A tryptophan stands out in this binding site, carried on a helix alongside charged and greasy neighbours. It belongs to the target, a YkgJ family cysteine cluster protein from Streptosporangiaceae, and the binder is an antibody Fv. All structures and binding effects here are model predictions, so experiments could tell a different story.

Target: MTETQQGGPSSDGPAPVSRWAAVADAELATLYARIPQVACQGLCGPVDCTDDIGMGPRERQRLRQAGVAMPTREQAKQRAAAQGQGPCPALEEGRCSAYEVRPAICRIYSATEGMACPHGCPVIDSRPLSRAEAFALVDAAAAAGTSRTATSAAAFQHQLDSDVGRVVVHWQTRDQQIRRDRSRHTPPAS

Starting design: VH: QVQLQQSGPGLVKPSQTLSLTCAISGDPIIFPFLRWNWIRQSPSRGLEWLGRIRYFQEWSNDYALSVKSRITINPDTSKNQFSLQLNSVTPEDTAVYYCARGIGHPNYHFDIWGQGTLVTVSS VL: DIQMTQSPSSLSASVGDRVTITCRASQTIYSALAWYQQKPGKAPKLLIYAASILQSGVPSRFSGSGSGTDFTLTISSLQPEDFATYYCQQYYYFYTFGQGTKVEIK

This is the structural model for those sequences.
């Protein structure tokens, strides 16, 4: 059995692994295209990449297929408890050895407002994502391969655009309400 | 702009529970690159990290070994807040308590701090 | 736990002086080190992270160097607003702070 199929479509018996993986890969490709590229200069060290990162099931499988021995969530917790976070297994000479299959969380870090690469690597030919946009895309990556209503790349793109828009509006609305509530309950100036 | 505003009582009796709240504005508490921390400072022990929470698909907590048996940190996503509860306090828990945002992927430094709350534990 | 040892515990200096504060980790933390400034009654303020990267809004007279176990904070020309206590902090494995270095007016 290949890597864990948790989160893949499996309802009435074994779904073909290659079909679920193919759908997930197509969805990931669509959503990664929404993430601005970064002109990586290969300057990362263990402080920039550790083995304690979150990713969706297909993203983890793709890393393993690219030769990166990412620990399971359980193994990472055990390692952290015994000896702390280790460097990401994909970190080689300042750069990710599996760069082309990086999980969404690794892609958005230096491509999101307020989270610029600490080594000065710029975003290429695009604006950085807002934080709400970045959150929506990471959330969507975790669910890759589970869309039951999308029947084409174009249909998935429209669904993704709608979902991202909904998340952005939701966070804007909550932030406005939180700011109003804080101004009513702010302690007197000292 | 991101701000952290602390609230909670400044005097706690020994053996009781210390409770503080940190309210976040300008960031969603569930954003995956952020960690929400409690840190305290006393003359005898200096700055001491107590614990953190973070969200990625689910909540997770990490606590300093020194307080792990007594500490709980909880989020409240509807209010965009997180809390500290420290059980069975003694006068040695007297300190200024700070909440702080940890930022970075995968490593964290504390770039935004609350204003601090002096908590005195005495009878 | 990774122990962080600062030196000196305190120092006296005049405006315009070059000030150097050191921090040593009990094991390698690579470059996962931050420096903070704290004034009485205030929360710590981040100055430097990743050993050498200046936080936005921090004056260029502050600089950091080092990797592995030995780190240095330098203030190239001390200003009146720089009299404070300075802390190093590792963030490689959870978080541990140095005991602080108080910089006082001479």
């Amino acid at each position: 059995m290949t890597e864990t199929q948790q989160g893949g479509p499996s309802s009435d018996g074994p779904a073909p692994v290659s079909r679920w993986a193919a759908v997930a890969d197509a969805e990931l490709a669509t959503l990664y295209a929404r993430i601005p590229q970064v002109a990586c200069q290969g300057l990362c060290g263990p402080v920039d990449c550790t083995d304690d990162i979150g990713m969706g099931p297909r993203e983890r499988q793709r890393l393993r297929q690219a030769g990166v021995a990412m620990p399971t969530r359980e193994q990472a917790k055990q390692r952290a408890a015994a000896q702390g976070q280790g460097p990401c297994p994909a970190l080689e000479e300042g750069r990710c050895s599996a760069y082309e299959v990086r999980p969404a969380i690794c892609r958005i870090y230096s491509a999101t407002e307020g989270m610029a690469c600490p080594h000065g690597c710029p975003v290429i030919d695009s604006r950085p994502l807002s934080r709400a946009e970045a959150f929506a895309l990471v959330d969507a990556a975790a669910a890759a391969g589970t869309s039951r209503t999308a029947t084409s790349a174009a249909a998935f793109q429209h669904q993704l655009d709608s979902d991202v828009g909904r998340v952005v509006v939701h966070w804007q609305t909550r932030d406005q309400q939180i700011r109003r509530d804080r101004s009513r309950h702010t302690p007197p100036a000292s | 702009q991101v701000q952290l505003q602390q609230s909670g009582p400044g005097l706690v009796k020994p053996s009781q529970t210390l409770s503080l709240t940190c309210a976040i504005s300008g960031d969603p508490i569930i954003f995956p690159f952020l960690r929400w921390n409690w840190i305290r400072q006393s003359p005898s022990r200096g700055l001491e990290w107590l614990g953190r929470i973070r969200y990625f698909q689910e909540w997770s907590n990490d606590y300093a070994l020194s307080v792990k048996s007594r500490i709980t940190i909880n989020p409240d996503t509807s209010k965009n807040q997180f809390s500290l509860q420290l059980n069975s306090v003694t006068p040695e828990d007297t300190a200024v308590y700070y909440c702080a945002r940890g930022i970075g992927h995968p490593n964290y430094h504390f770039d935004i701090w609350g204003q601090g709350t002096l908590v005195t534990v005495s009878s | 736990d990774i122990q962080m040892t600062q030196s000196p515990s305190s120092l006296s200096a005049s405006v315009g002086d070059r000030v150097t504060i050191t921090c040593r980790a009990s094991q390698t933390i690579y470059s996962a080190l931050a420096w903070y400034q704290q004034k009485p009654g205030k929360a710590p303020k981040l100055l430097i992270y990743a050993a050498s990267i200046l936080q936005s809004g921090v004056p260029s007279r502050f600089s950091g160097s080092g990797s592995g176990t030995d780190f240095t904070l330098t203030i190239s020309s001390l200003q009146p607003e720089d009299f404070a206590t300075y802390y190093c902090q590792q963030y490689y494995y959870f978080y541990t702070f140095g005991q602080g270095t108080k910089v006082e007016i001479k």

Heavy and light chain residues carry the prefixes H: and L:, while target residues have none. Numbering runs sequentially along each chain. Each candidate is built on the working design, the best so far, and compared with it.

What happens with glutamine in place of H:Asp27? Predicted binding is sharply reduced. The aspartate, in CDR-H1, lies against Arg131 and forms a salt bridge with it, whereas the glutamine cannot be placed with confidence. Losing the negative charge is the likely cost, and the aspartate stays.

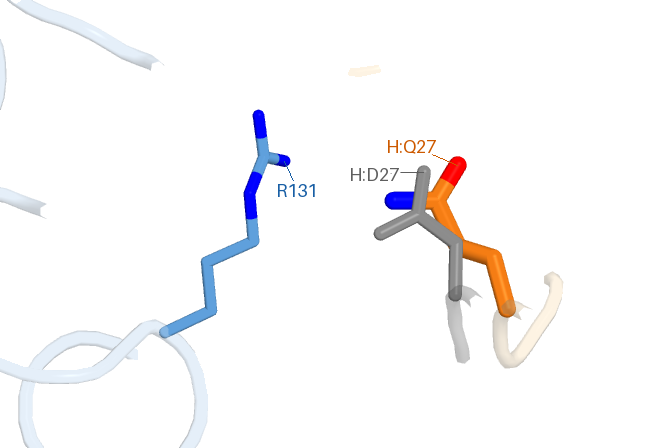
Glutamine in place of H:Asp27 near Arg131, with the old side chain gray, the new one orange and the target blue. In every panel, a dashed line is a polar contact in that particular model; the text follows the consensus of the predictions, so the two can differ.

How about tyrosine in place of H:Pro32, lysine in place of H:Pro106 and phenylalanine in place of H:Asn107? This candidate is predicted to bind more tightly. In CDR-H1, the tyrosine keeps the proline's contact with Ile105 and adds Phe135 and Val138. In CDR-H3, the lysine rests against Asp48 and Tyr109, where proline lay along Val47 to Thr50. The phenylalanine meets Pro46, Val47, Thr50 and Gln85, a loop surface the asparagine only grazed.

Fuller packing by the rings may explain the gain, though no single substitution can take the credit. All three enter the working design.

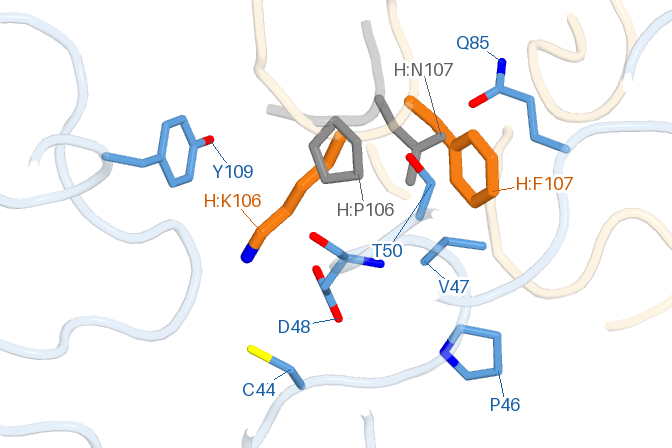
Lysine in place of H:Pro106 and phenylalanine in place of H:Asn107, with Pro46, Val47, Asp48, Thr50, Gln85 and Tyr109.

What comes of lysine in place of H:Gly26, valine in place of H:Phe31 and histidine in place of H:Tyr108? Together they are predicted to diminish binding. The lysine, like the glycine, only brushes Asp175, and the histidine turns a faint contact with Gln85 into a hydrogen bond. But where H:Phe31 nestled among Met115, Arg131, Ala134 and Phe135, valine reaches only Trp171. Vacating that patch is a plausible cause, untested on its own. None is kept.

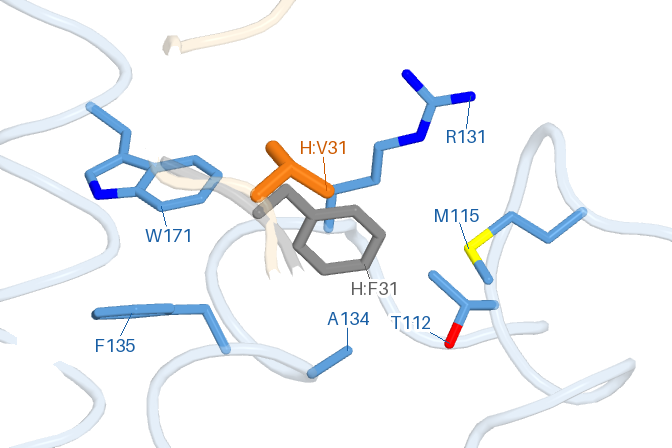
Valine in place of H:Phe31, with Met115, Arg131, Ala134, Phe135 and Trp171.

Does phenylalanine in place of H:His105 make a difference? Predicted binding is essentially unchanged. The CDR-H3 histidine leans on Tyr109, and phenylalanine adds Cys49, Ile53 and Cys106. The contacts do not explain why this broader packing earns nothing, and the histidine remains.

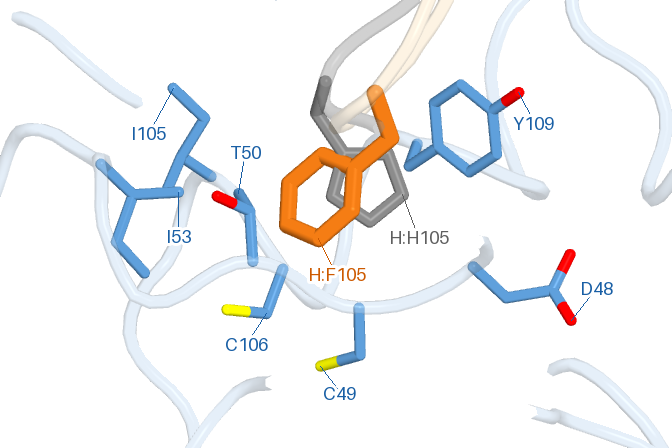
Phenylalanine in place of H:His105, with Cys49, Ile53, Cys106 and Tyr109.

What about serine in place of H:Phe56, methionine in place of H:Phe107 and lysine in place of L:Tyr93? The candidate is predicted to bind more weakly. In CDR-H2, H:Phe56 covered Gly54, Met55, Arg73, Ile105 and Val138, while serine just skims Arg73. The methionine retains only Val47. In CDR-L3, the lysine holds on to Gln83 but gives up the tyrosine's contacts with Ala80, Ala81 and Gly84, including a hydrogen bond to the Ala81 backbone.

Each substitution removes a ring and shrinks the footprint, so the blame may be shared. The set is dropped.

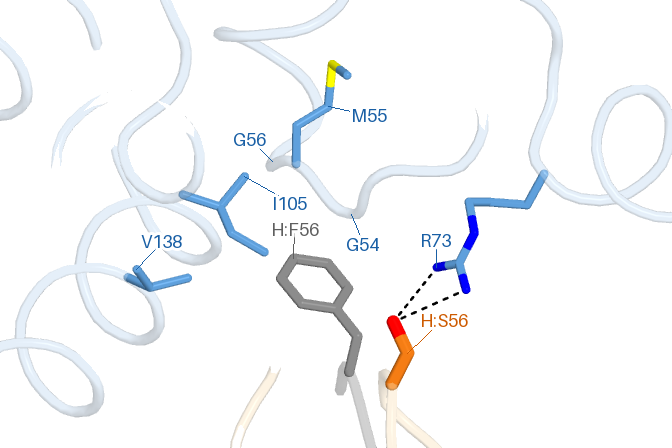
Serine in place of H:Phe56, with Gly54, Met55, Arg73, Ile105 and Val138.

What does phenylalanine in place of H:Leu34 do? It is predicted to boost binding. The CDR-H1 leucine hardly reached Arg131, but the ring settles against it, as flat aromatic faces often do with arginine. Nearby, H:Asp27 gains packing with Arg131 and H:Ile30 with Trp171, although H:Phe56 leaves Ile105. A snugger fit around the arginine probably helps, and H:Phe34 is carried forward.

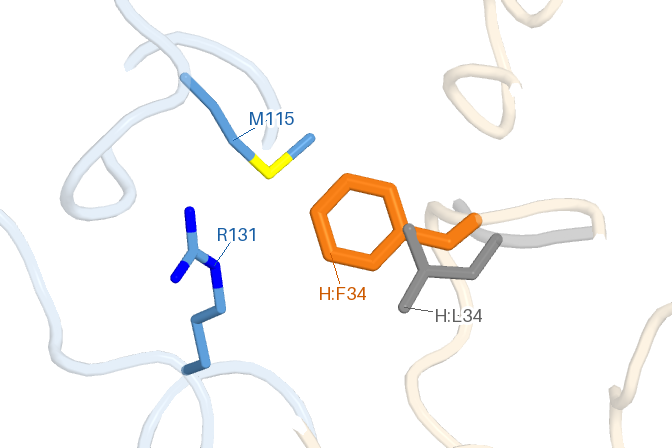
Phenylalanine in place of H:Leu34, with Met115 and Arg131.

And serine in place of H:Pro28? Predicted binding is improved. Both residues sit against Trp171, so the local contact offers little explanation. The gains lie elsewhere: H:Arg35 forms a salt bridge with Asp52, H:Arg52 hydrogen-bonds to Gln85, and H:His105 pairs backbone to backbone with Thr50. A small polar residue in CDR-H1 may let the antibody seat a little differently. The serine joins the working design.

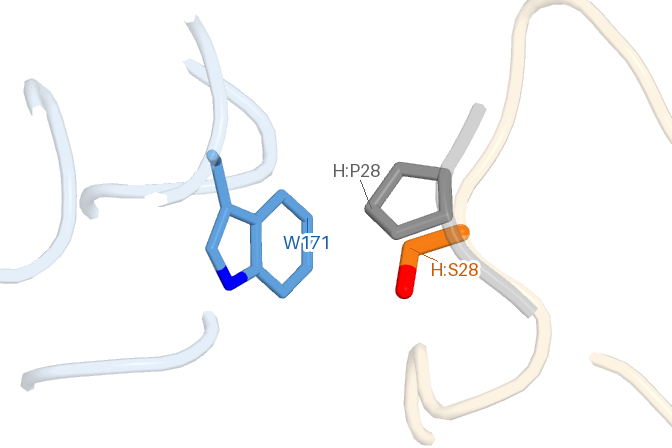
Serine in place of H:Pro28, beside Trp171.

How does tryptophan in place of H:Ile30 fare? Predicted binding stays about the same. Isoleucine touches both Phe135 and Trp171, while the larger ring touches only Phe135. Extra bulk seems to bring no net benefit here, so the isoleucine is retained.

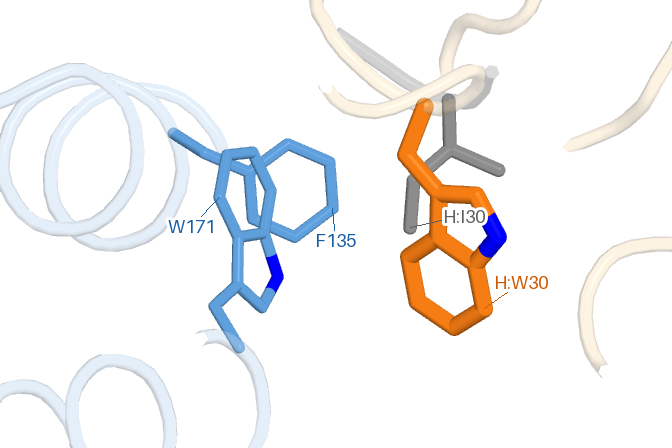
Tryptophan in place of H:Ile30, with Phe135 and Trp171.

What follows from alanine in place of H:Ser28? The antibody is predicted to bind more weakly, and its pose shifts. The alanine meets Phe156 instead of Trp171, and H:Ile30 and H:Phe31 lose the tryptophan too. Since serine outperforms both proline and alanine, its hydroxyl may matter, though no hydrogen bond from it to the target is evident. Serine stays.

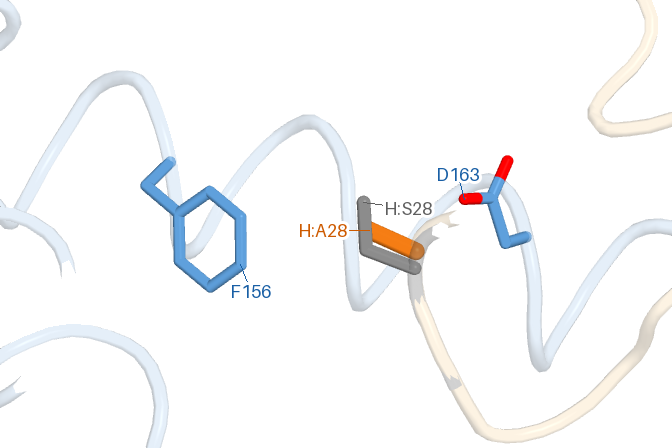
Alanine in place of H:Ser28 near Phe156 and Asp163, with the old binder laid onto the new pose.

What is the effect of histidine in place of H:Arg52? It is predicted to diminish binding greatly. The CDR-H2 arginine hydrogen-bonds to Gln85, whereas histidine finds no lasting partner. The salt bridges from H:Arg35 to Asp52 and from H:Glu58 to Arg73 also vanish, along with the hydrogen bond from H:Gln57 to Arg73. The long, charged side chain appears to support a wider polar network, and it is kept.

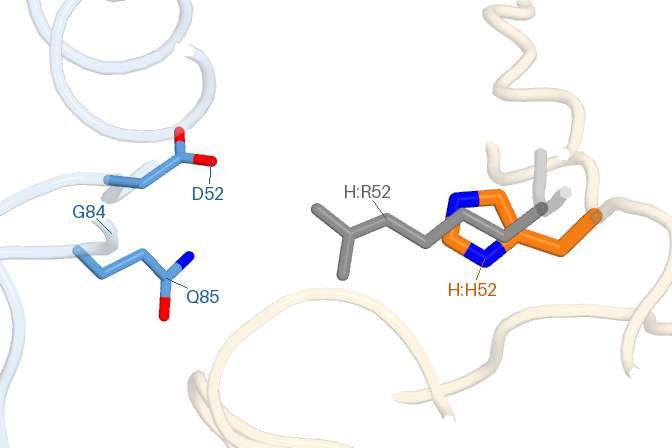
Histidine in place of H:Arg52, with Asp52, Gly84 and Gln85.

How does the design respond to histidine in place of H:Phe107? Predicted binding is reduced. In the working design, this phenylalanine now lies against Asp48 and Pro118, and its backbone hydrogen-bonds to that of Asp48. Histidine makes only glancing contact with Val47. The smaller, more polar ring probably fits this spot less well, and it is not adopted.

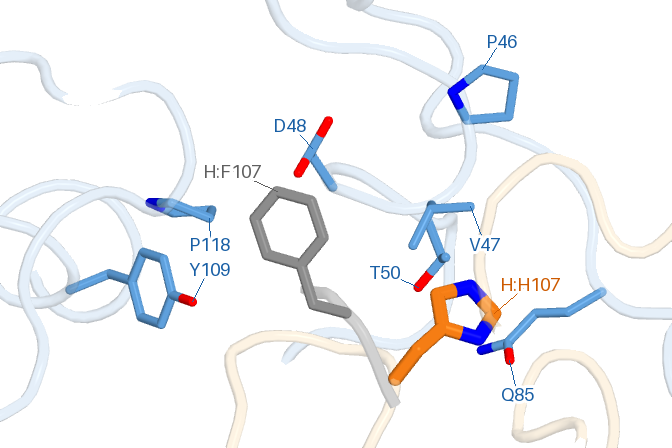
Histidine in place of H:Phe107, with Val47, Asp48 and Pro118.

What if there is arginine in place of H:Tyr32? The candidate is predicted to bind far more weakly. Arginine gains a salt bridge with Asp139 but abandons Ile105, Phe135 and Val138, and H:Ile30 loses Trp171. An ion pair is apparently a poor exchange for covering this hydrophobic patch, so the tyrosine remains.

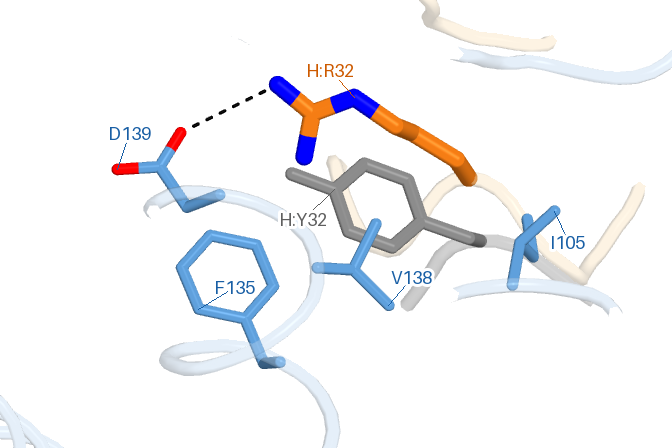
Arginine in place of H:Tyr32, with Ile105, Phe135, Val138 and Asp139.

Where do asparagine in place of H:Arg52, valine in place of H:Phe107 and phenylalanine in place of L:Tyr49 lead? Predicted binding is strongly reduced. Asparagine loses the bond to Gln85, valine trades Asp48 and Pro118 for Val47, and the light chain framework ring drifts almost clear of Pro118. H:His105 also loses its hydrogen bonds to Thr50. The result echoes the earlier loss of H:Arg52, but the three effects cannot be separated. All are set aside.

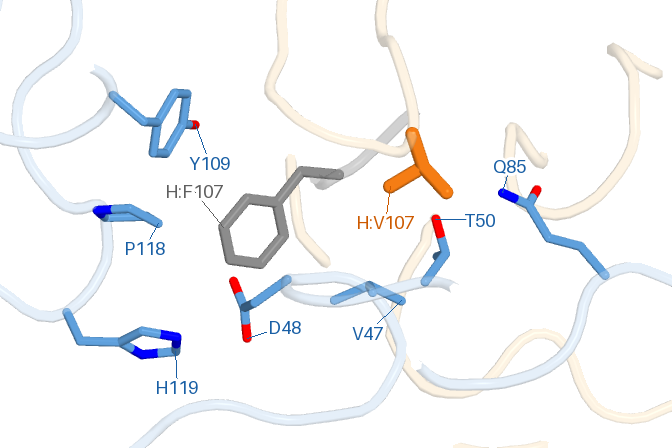
Valine in place of H:Phe107, with Val47, Asp48, Thr50 and Pro118.

Does tyrosine in place of H:Phe107 change anything? It is predicted to diminish binding. Tyrosine still touches Pro118 and forms a hydrogen bond with Asp48, but the backbone pairing and packing with Asp48 are gone, and L:Tyr49 loses Pro118. Even an added hydroxyl may be enough to disturb how the loop sits. Phenylalanine stays.

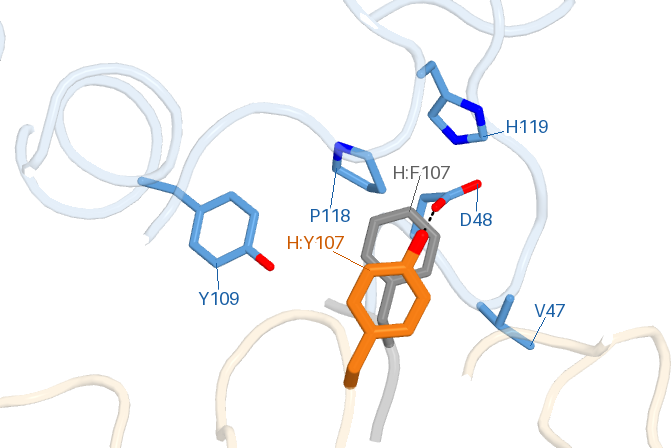
Tyrosine in place of H:Phe107, with Asp48, Tyr109 and Pro118.

The best design overall is therefore the working design carrying H:Ser28, H:Tyr32, H:Phe34, H:Lys106 and H:Phe107. It is predicted to bind far more tightly than the starting antibody, with a confidently modelled interface.

Final design: VH: QVQLQQSGPGLVKPSQTLSLTCAISGDSIIFYFFRWNWIRQSPSRGLEWLGRIRYFQEWSNDYALSVKSRITINPDTSKNQFSLQLNSVTPEDTAVYYCARGIGHKFYHFDIWGQGTLVTVSS VL: DIQMTQSPSSLSASVGDRVTITCRASQTIYSALAWYQQKPGKAPKLLIYAASILQSGVPSRFSGSGSGTDFTLTISSLQPEDFATYYCQQYYYFYTFGQGTKVEIK

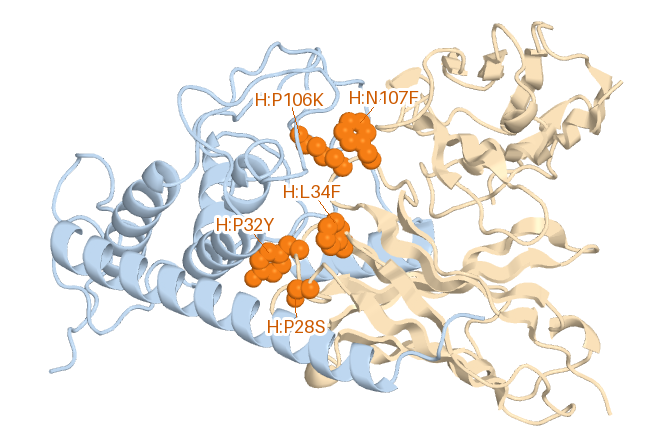
The final complex, with the target pale blue, the binder pale orange and side chains that differ from the start as orange spheres.

For this target, the predictions favor an aromatic-rich CDR-H1: H:Phe31 and H:Tyr32 around Phe135, H:Phe33 against Ile105, Ile108, Tyr109 and Met115, and H:Phe34 on Arg131. They also favor a negative charge at H:Asp27 to pair with Arg131, and a small polar H:Ser28 beside Trp171. In CDR-H2, they prefer the long, basic H:Arg52 reaching Gln85, with charged neighbours meeting Asp52 and Arg73. In CDR-H3, the plain ring of H:Phe107 between Asp48 and Pro118 does better than histidine or tyrosine.

Larger or greasier rings at H:Ile30 and H:His105 bring no predicted gain. The changes to avoid are neutralising H:Asp27, shortening H:Arg52, trading the packing of H:Tyr32 for a salt bridge, and stripping several aromatic rings from the interface at once.